# A helical minibinder on a MarR family regulator

The surface covered by this binder lay mostly on helices at the two ends of the target, a MarR family transcriptional regulator from Enterobacteriaceae. It combined nonpolar side chains, charged neighbours and a loop bearing a phenylalanine. All structures and outcomes here were computed, and real binding may differ.

Target sequence: MLDKLGLTYPQYLVMITLWNQDGRTVKELGGILFLESSTLTPLLKRLESAGLITRTRNPKDEREVLIHLTEKGDTLKIEASNITRCIVDTLGMDADAVADIKSSVDKIRDRLHRAQRPDN

Starting binder, 83 residues: SDEEDDEEEEELNKELRKILKVFEKISKLLGEKDMAKILKQAIDEGITFKEFKKGFLSGDPNSPLGKLIAAFNRLYPILDFLQ

The predicted pose of the binder on its target:
């Protein structure tokens, strides 16, 4: 499925994260995806070489690199959305089943993030 | 109260098991054998939300629980991307 996009799964994850919110730092992407810099940097270089992203210095903190989608990278989300929808269709999940799982994920994530606030 | 905390924990255990089962199926469909194995092992072992939370808070990606957290974090964005 992912080979139709020309992406490995780790590359697909990076792209999905940017399609949800562009302009993330390398550090933010690593934290979100639980990927070390040693794994993430080569992935980003390959995506940049493919013309899907750019890497620019953060004007507010020159030690940070910001990752932005190119026009080509942004346009790829259309085909990726079709593939993602195909995945859930193959699992036999209708819209209600997808919404139910998303609600379950939201509940788990909300409870985990509350646990990171030791002041309550 | 303790009873309300137990009910919430049991609800979270139920929600977590539902998620892990779906995520295992997604992982297998994507050909992600290592993630699928990690998810299946967690399902078979009956991982609780308390244990899952401990793995999340520790932040150690090399521990068994840390690997489970990594799989969760790598799969939920697929659902967010839908719609």
């Amino acid at each position: 499925m992912l080979d139709k996009l020309g992406l490995t799964y780790p590359q697909y994850l990076v792209m999905i994260t940017l399609w949800n919110q562009d302009g993330r730092t390398v550090k933010e992407l690593g934290g979100i995806l639980f990927l070390e810099s040693s794994t993430l940097t080569p992935l980003l270089k390959r995506l940049e070489s493919a013309g899907l992203i750019t890497r620019t210095r953060n004007p507010k903190d020159e030690r940070e690199v910001l990752i932005h989608l190119t026009e080509k990278g942004d346009t790829l989300k259309i085909e990726a959305s079709n593939i993602t929808r195909c995945i859930v269709d193959t699992l036999g999940m209708d819209a209600d089943a997808v919404a139910d799982i998303k609600s379950s994920v939201d509940k788990i994530r909300d409870r985990l993030h509350r646990a990171q606030r030791p002041d309550n | 109260s303790d009873e309300e905390d137990d009910e919430e924990e049991e609800e979270l255990n139920k929600e977590l098991r539902k998620i892990l089962k779906v995520f295992e199926k997604i992982s297998k469909l994507l050909g992600e054998k290592d993630m699928a194995k990690i998810l299946k092992q967690a399902i078979d072992e009956g991982i609780t939300f308390k244990e899952f939370k401990k793995g999340f808070l520790s932040g150690d990606p090399n521990s068994p629980l840390g690997k489970l957290i990594a799989a969760f974090n790598r799969l939920y964005p697929i659902l967010d991307f839908l719609q």

Each mutant was made from, and compared with, the working design, meaning the best design up to that point. Edits always refer to binder residues.

## The target's C-terminal helix

With E8->D/L79->E, computed binding went down. The shorter acid at binder position 8 kept the salt bridge to target R111, but E79 only grazed target I101, against which leucine had rested. Placing a charge beside this nonpolar side chain was a plausible cost, although the edits were not separated.

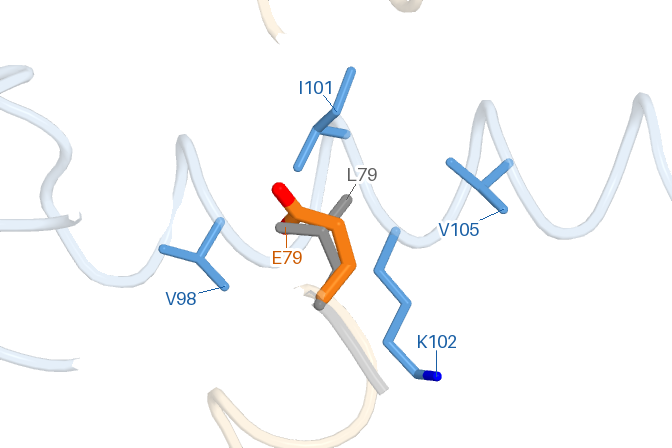
L79->E near target V98, I101, K102 and V105, with the old side chain gray, the new one orange and target residues blue. Only one of the repeated predictions is pictured each time, with dashes for its possible hydrogen bonds; the discussion ignores those that don't recur across predictions.

Predicted binding was weaker for I19->L/V22->Y. Binder L19 retained target S104, V105 and I108 and added I101, while Y22 lay against target M93 and I101 as valine had. Binder L12 and F52 both lost target I108, suggesting that the new shapes disturbed the neighbouring fit.

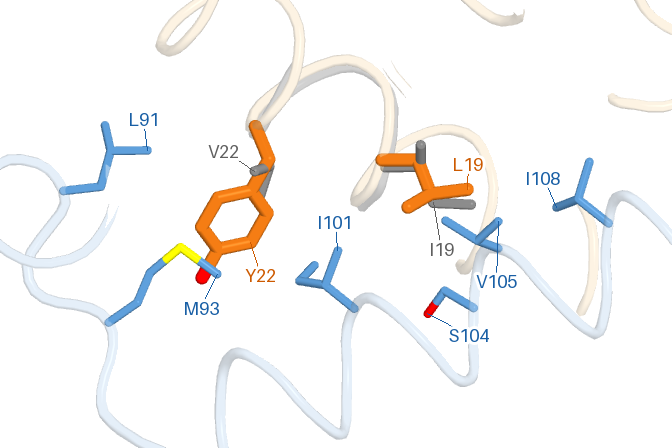
I19->L/V22->Y with target M93, I101, S104, V105 and I108.

I19->V/N73->I was predicted to be tolerated. The smaller valine still met target S104, V105 and I108, and I73 settled against target F34, which asparagine had only brushed. With no net gain, the starting sequence remained the working design.

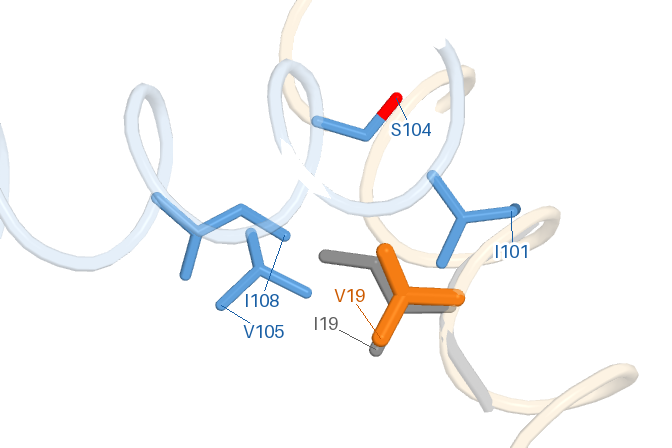
I19->V beside target I101, S104, V105 and I108.

## The F34 loop and the polar rim

A70->K/N73->Q left computed binding about level. Binder K70 kept alanine's contact with target F34, and Q73 also reached the ring. Long polar side chains can lay their methylene groups on an aromatic surface while their tips stay in water, which may explain the tolerance.

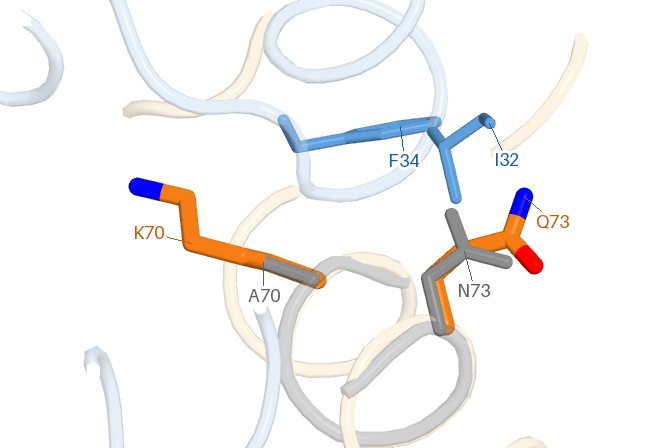
A70->K/N73->Q next to target I32 and F34.

Predicted binding also held steady with K18->R/I69->S. Lysine had formed a salt bridge with target D100 and touched I101; arginine instead hydrogen-bonded to the D100 backbone, keeping the bond to target S104. The small S69 nearly let go of target F34, at no evident net cost.

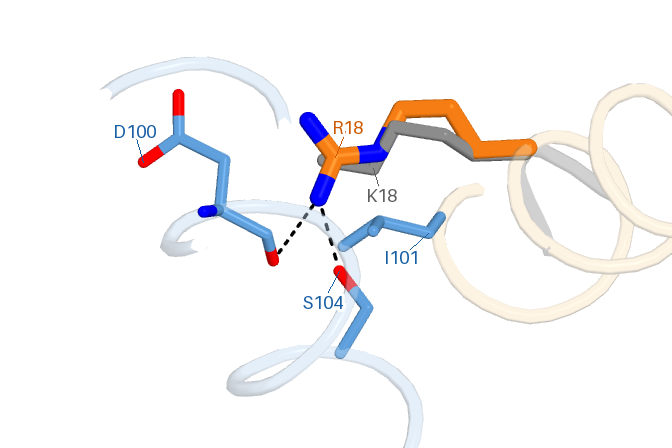
K18->R with target D100, I101 and S104.

For L16->I/N73->K, the prediction was essentially unchanged. Binder I16 sat more closely on target I108 than leucine had, and K73 leaned on target F34. Binder F49 lost I108, however, so contact may have been redistributed more than gained.

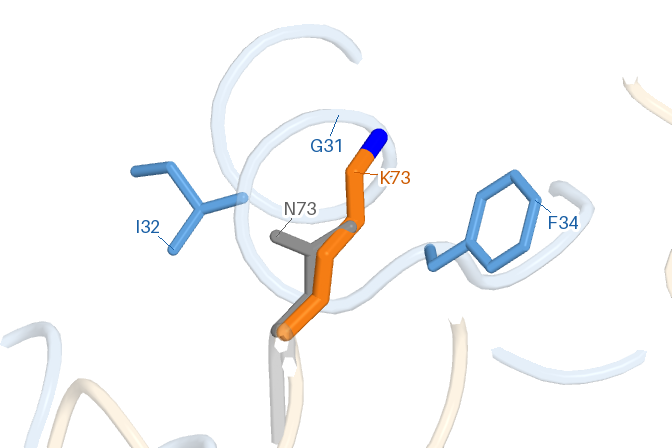
N73->K near target G31, I32 and F34.

F52->M/R74->I was predicted to diminish binding. Methionine retained target I108 but lost L112. Binder R74 had hydrogen-bonded to the backbone of target L33 and F34, whereas isoleucine offered only nonpolar contact with target L13 and L33. Arginine's guanidinium group is a good donor to backbone carbonyls, a role no hydrocarbon can fill, though either edit could have contributed.

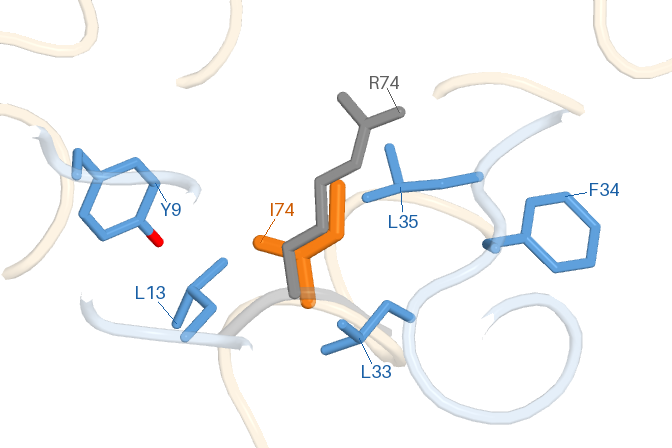
R74->I among target Y9, L13, L33, F34 and L35.

L12->A/E15->P was predicted to be tolerated. Alanine kept target R111 but no longer reached I108. Proline still touched target S104, but gave up glutamate's hydrogen bond to it and the salt bridge to target K107. Despite proline's tendency to disrupt helices, this early stretch of binder helix 1 appeared forgiving.

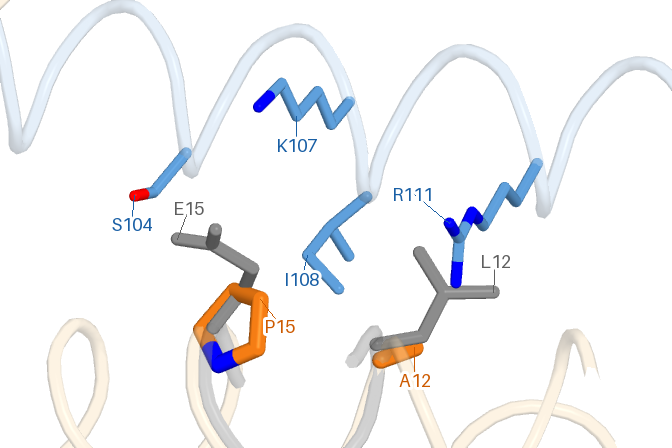
L12->A/E15->P facing target S104, K107, I108 and R111.

Computed binding went down with G66->F/R74->T. The new phenylalanine met target F34, which glycine had scarcely reached. Threonine touched target L13 and L33 but, like isoleucine, lacked the hydrogen bonds to the loop backbone, presumably because its hydroxyl could not reach as far as arginine's tip.

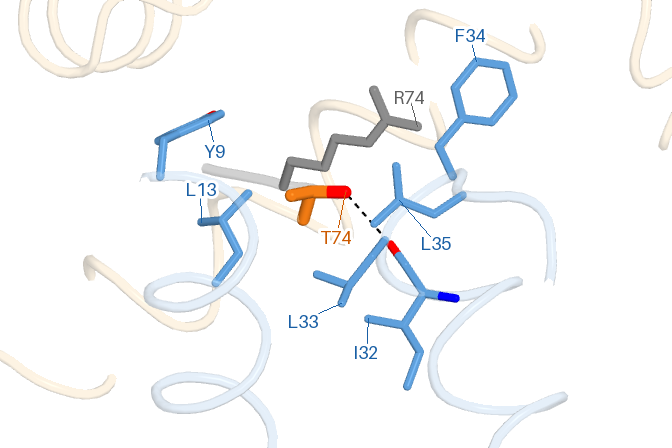
R74->T with target Y9, L13, L33 and F34.

## Around target R111 and F34

F49->N/D80->K was predicted to be damaging. Binder F49 had covered target I108, R111 and L112, and asparagine made no lasting contact at all. K80 removed an acid from the vicinity of target D106 but only skimmed target N20 and K102. Uncovering the nonpolar patch seemed the likelier cost.

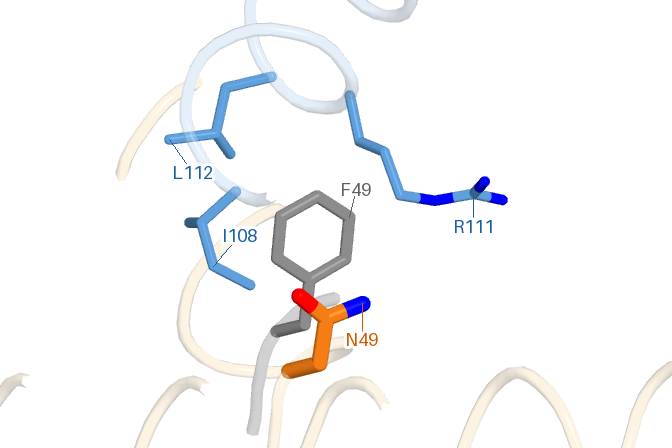
F49->N opposite target I108, R111 and L112.

D2->N/N73->M was predicted to boost binding, and this mutant became the working design. Binder position 2 had no stable target contact before or after, while methionine lay against target F34. Its flexible, sulfur-containing side chain suits aromatic rings, but isoleucine, glutamine and lysine had all reached F34 in mutants that gained nothing. That contact alone therefore did not explain the result.

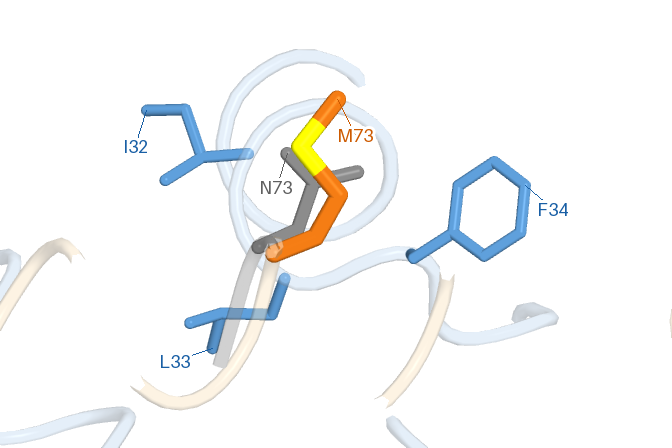
N73->M beside target I32, L33 and F34.

Predicted binding was weaker with E8->S/L75->Y. Serine, short and uncharged, lost the salt bridge to target R111, and Y75 remained as marginal to target Y9 as leucine had been. Binder M35 also lost Y9. The missing charge pair may have mattered, but the effect of the bulkier tyrosine could not be excluded.

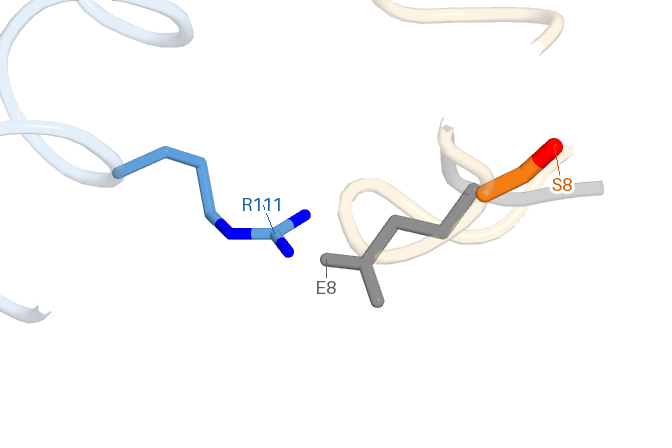
E8->S near target R111.

## Target D100 and the face around T84

Computed binding went up with E4->V/K18->R, and both edits were carried forward. Binder position 4 stayed clear of the target. This time R18 preserved lysine's salt bridge to target D100, contact with I101 and hydrogen bond to S104. These matching contacts left the gain unexplained, and the same arginine had earlier appeared in a neutral mutant.

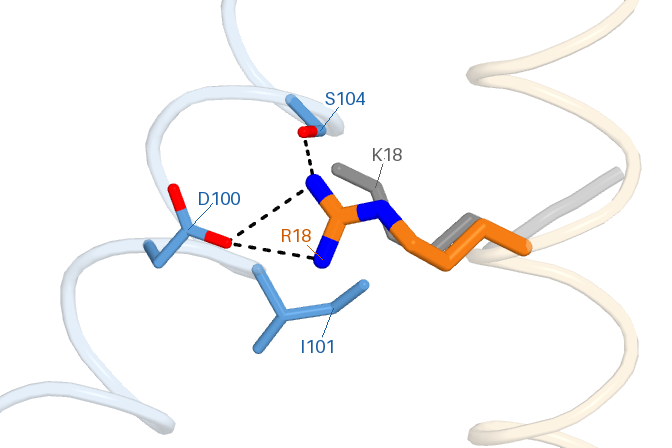
K18->R alongside target D100, I101 and S104.

E32->Q/L82->M was predicted to be advantageous and gave the next working design. Binder Q32 rested on target Y9 as glutamate had. Methionine kept target T84 and V88, dropped R85 and V98, and picked up I87. An unbranched chain may have fitted this surface more easily, although removal of the charge at position 32 could also have helped.

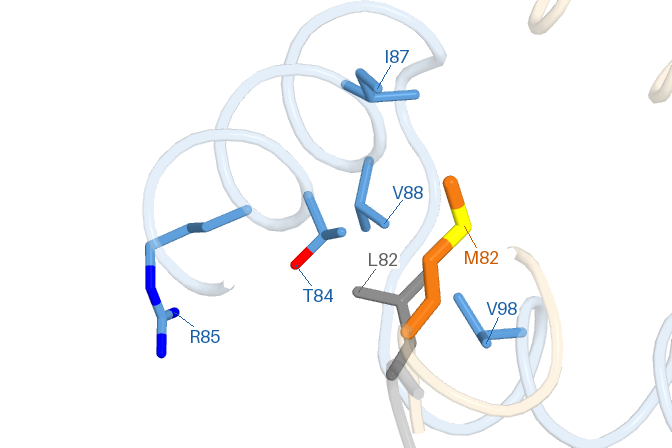
L82->M among target T84, R85, I87, V88 and V98.

With R74->L/L79->M, computed binding went down sharply. Leucine touched target L13 and L33 and made a backbone hydrogen bond to target Y9, but lost F34 and the bonds to the loop backbone. M79 retained target I101 and K102 while losing V105. Every replacement of binder R74 had broken the same loop bonds in a poorer mutant, pointing to their importance, though position 79 may have deepened this loss.

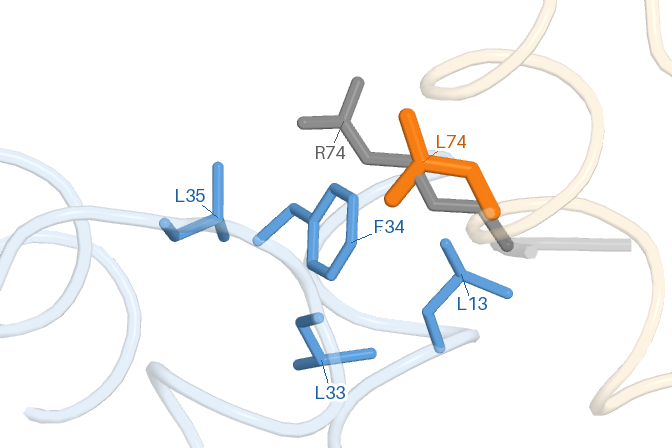
R74->L with target L13, L33, F34 and L35.

## Target Q116 and the N-terminal helix

K25->R/F56->Y made little difference to predicted binding. Binder R25 lay on target L91 just as lysine had. Tyrosine kept phenylalanine's contacts with target L112 and Q116, reached target F34 and added a hydrogen bond to Q116.

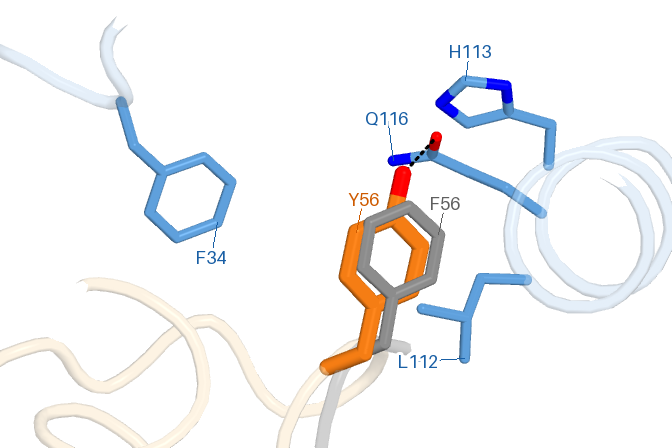
F56->Y near target F34, L112, H113 and Q116.

D34->E/F56->Y was likewise predicted to be neutral. Neither acid at binder position 34 engaged the target, and Y56 repeated its added contacts. Its hydrogen bond to target Q116 may merely have replaced bonds to water. Neither tyrosine mutant was carried forward.

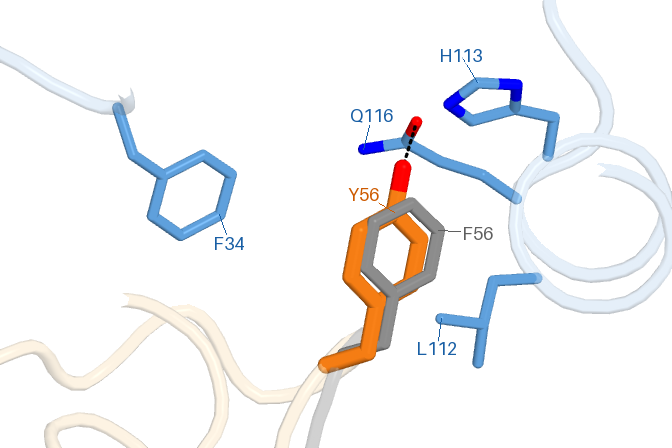
F56->Y with target F34, L112, H113 and Q116.

E15->D/I78->V was predicted to be tolerated. Aspartate held the salt bridge to target K107, though it lost the hydrogen bond to S104. Valine largely withdrew from target Y9, Y12 and L13, against which isoleucine had nestled, suggesting some slack at this site.

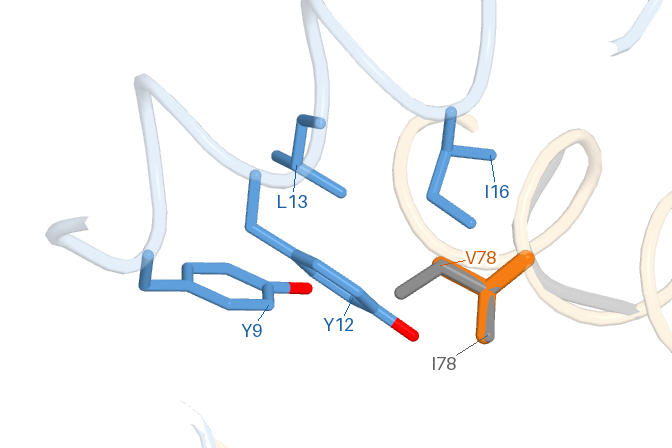
I78->V facing target Y9, Y12, L13 and I16.

Predicted binding was far weaker for A70->Y/F81->I. Tyrosine made only glancing contact with target F34 and L35, where alanine had sat against F34. Binder F81 had filled a site lined by target I16, W19, K77, A80, S81 and T84, of which isoleucine reached just I16 and T84. Losing the broad ring was the likelier cause, although the bulk of Y70 may have added to it.

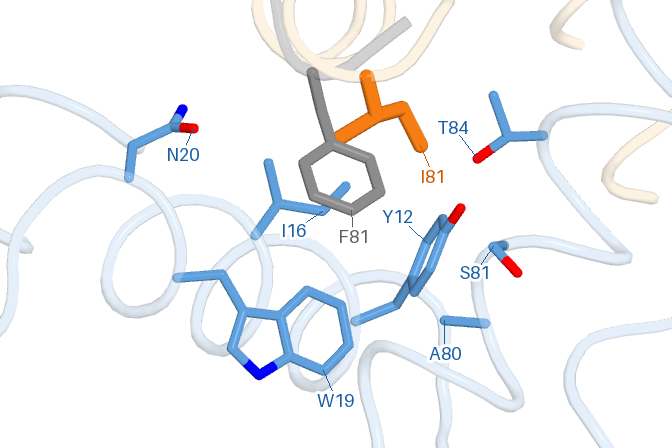
F81->I with target I16, W19, A80, S81 and T84.

## The whole interface

The best design carried D2->N/E4->V/K18->R/E32->Q/N73->M/L82->M. Its predicted binding was far stronger than that of the start, and its interface was modelled with confidence.

Final binder: SNEVDDEEEEELNKELRRILKVFEKISKLLGQKDMAKILKQAIDEGITFKEFKKGFLSGDPNSPLGKLIAAFMRLYPILDFMQ

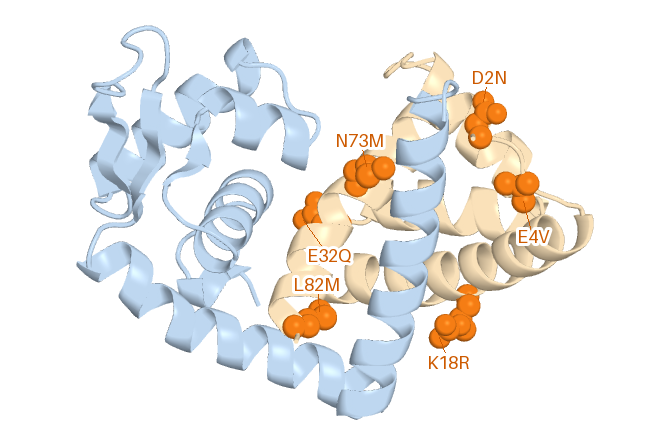
The final complex, with the target pale blue, the binder pale orange and side chains that differ from the start as orange spheres.

Because edits came in pairs, the preferences of individual positions remained inferences. The predictions most clearly favored arginine at binder position 74, bonded to the backbone of target L33 and F34, and phenylalanine at 81, in the site between target I16, W19 and T84. They also favored nonpolar cover along the target's C-terminal helix: binder F49 and F52 at target L112, leucine at 79 against target I101 and V105, and compact branched side chains at 19 and 22.

At the margins, the favored design had methionines at binder position 73, on target F34, and 82, on target I87 and V88. Binder E8 paired with target R111, and R18 with target D100. Positions 12, 15, 69 and 78 accepted smaller side chains, and additional contacts at 56 brought no predicted benefit.

The predictions argued for avoiding the loss of hydrogen-bond donors at binder position 74, small or polar replacements for the rings at 49 and 81, an acid at 79, and the combination of leucine at 19 with tyrosine at 22.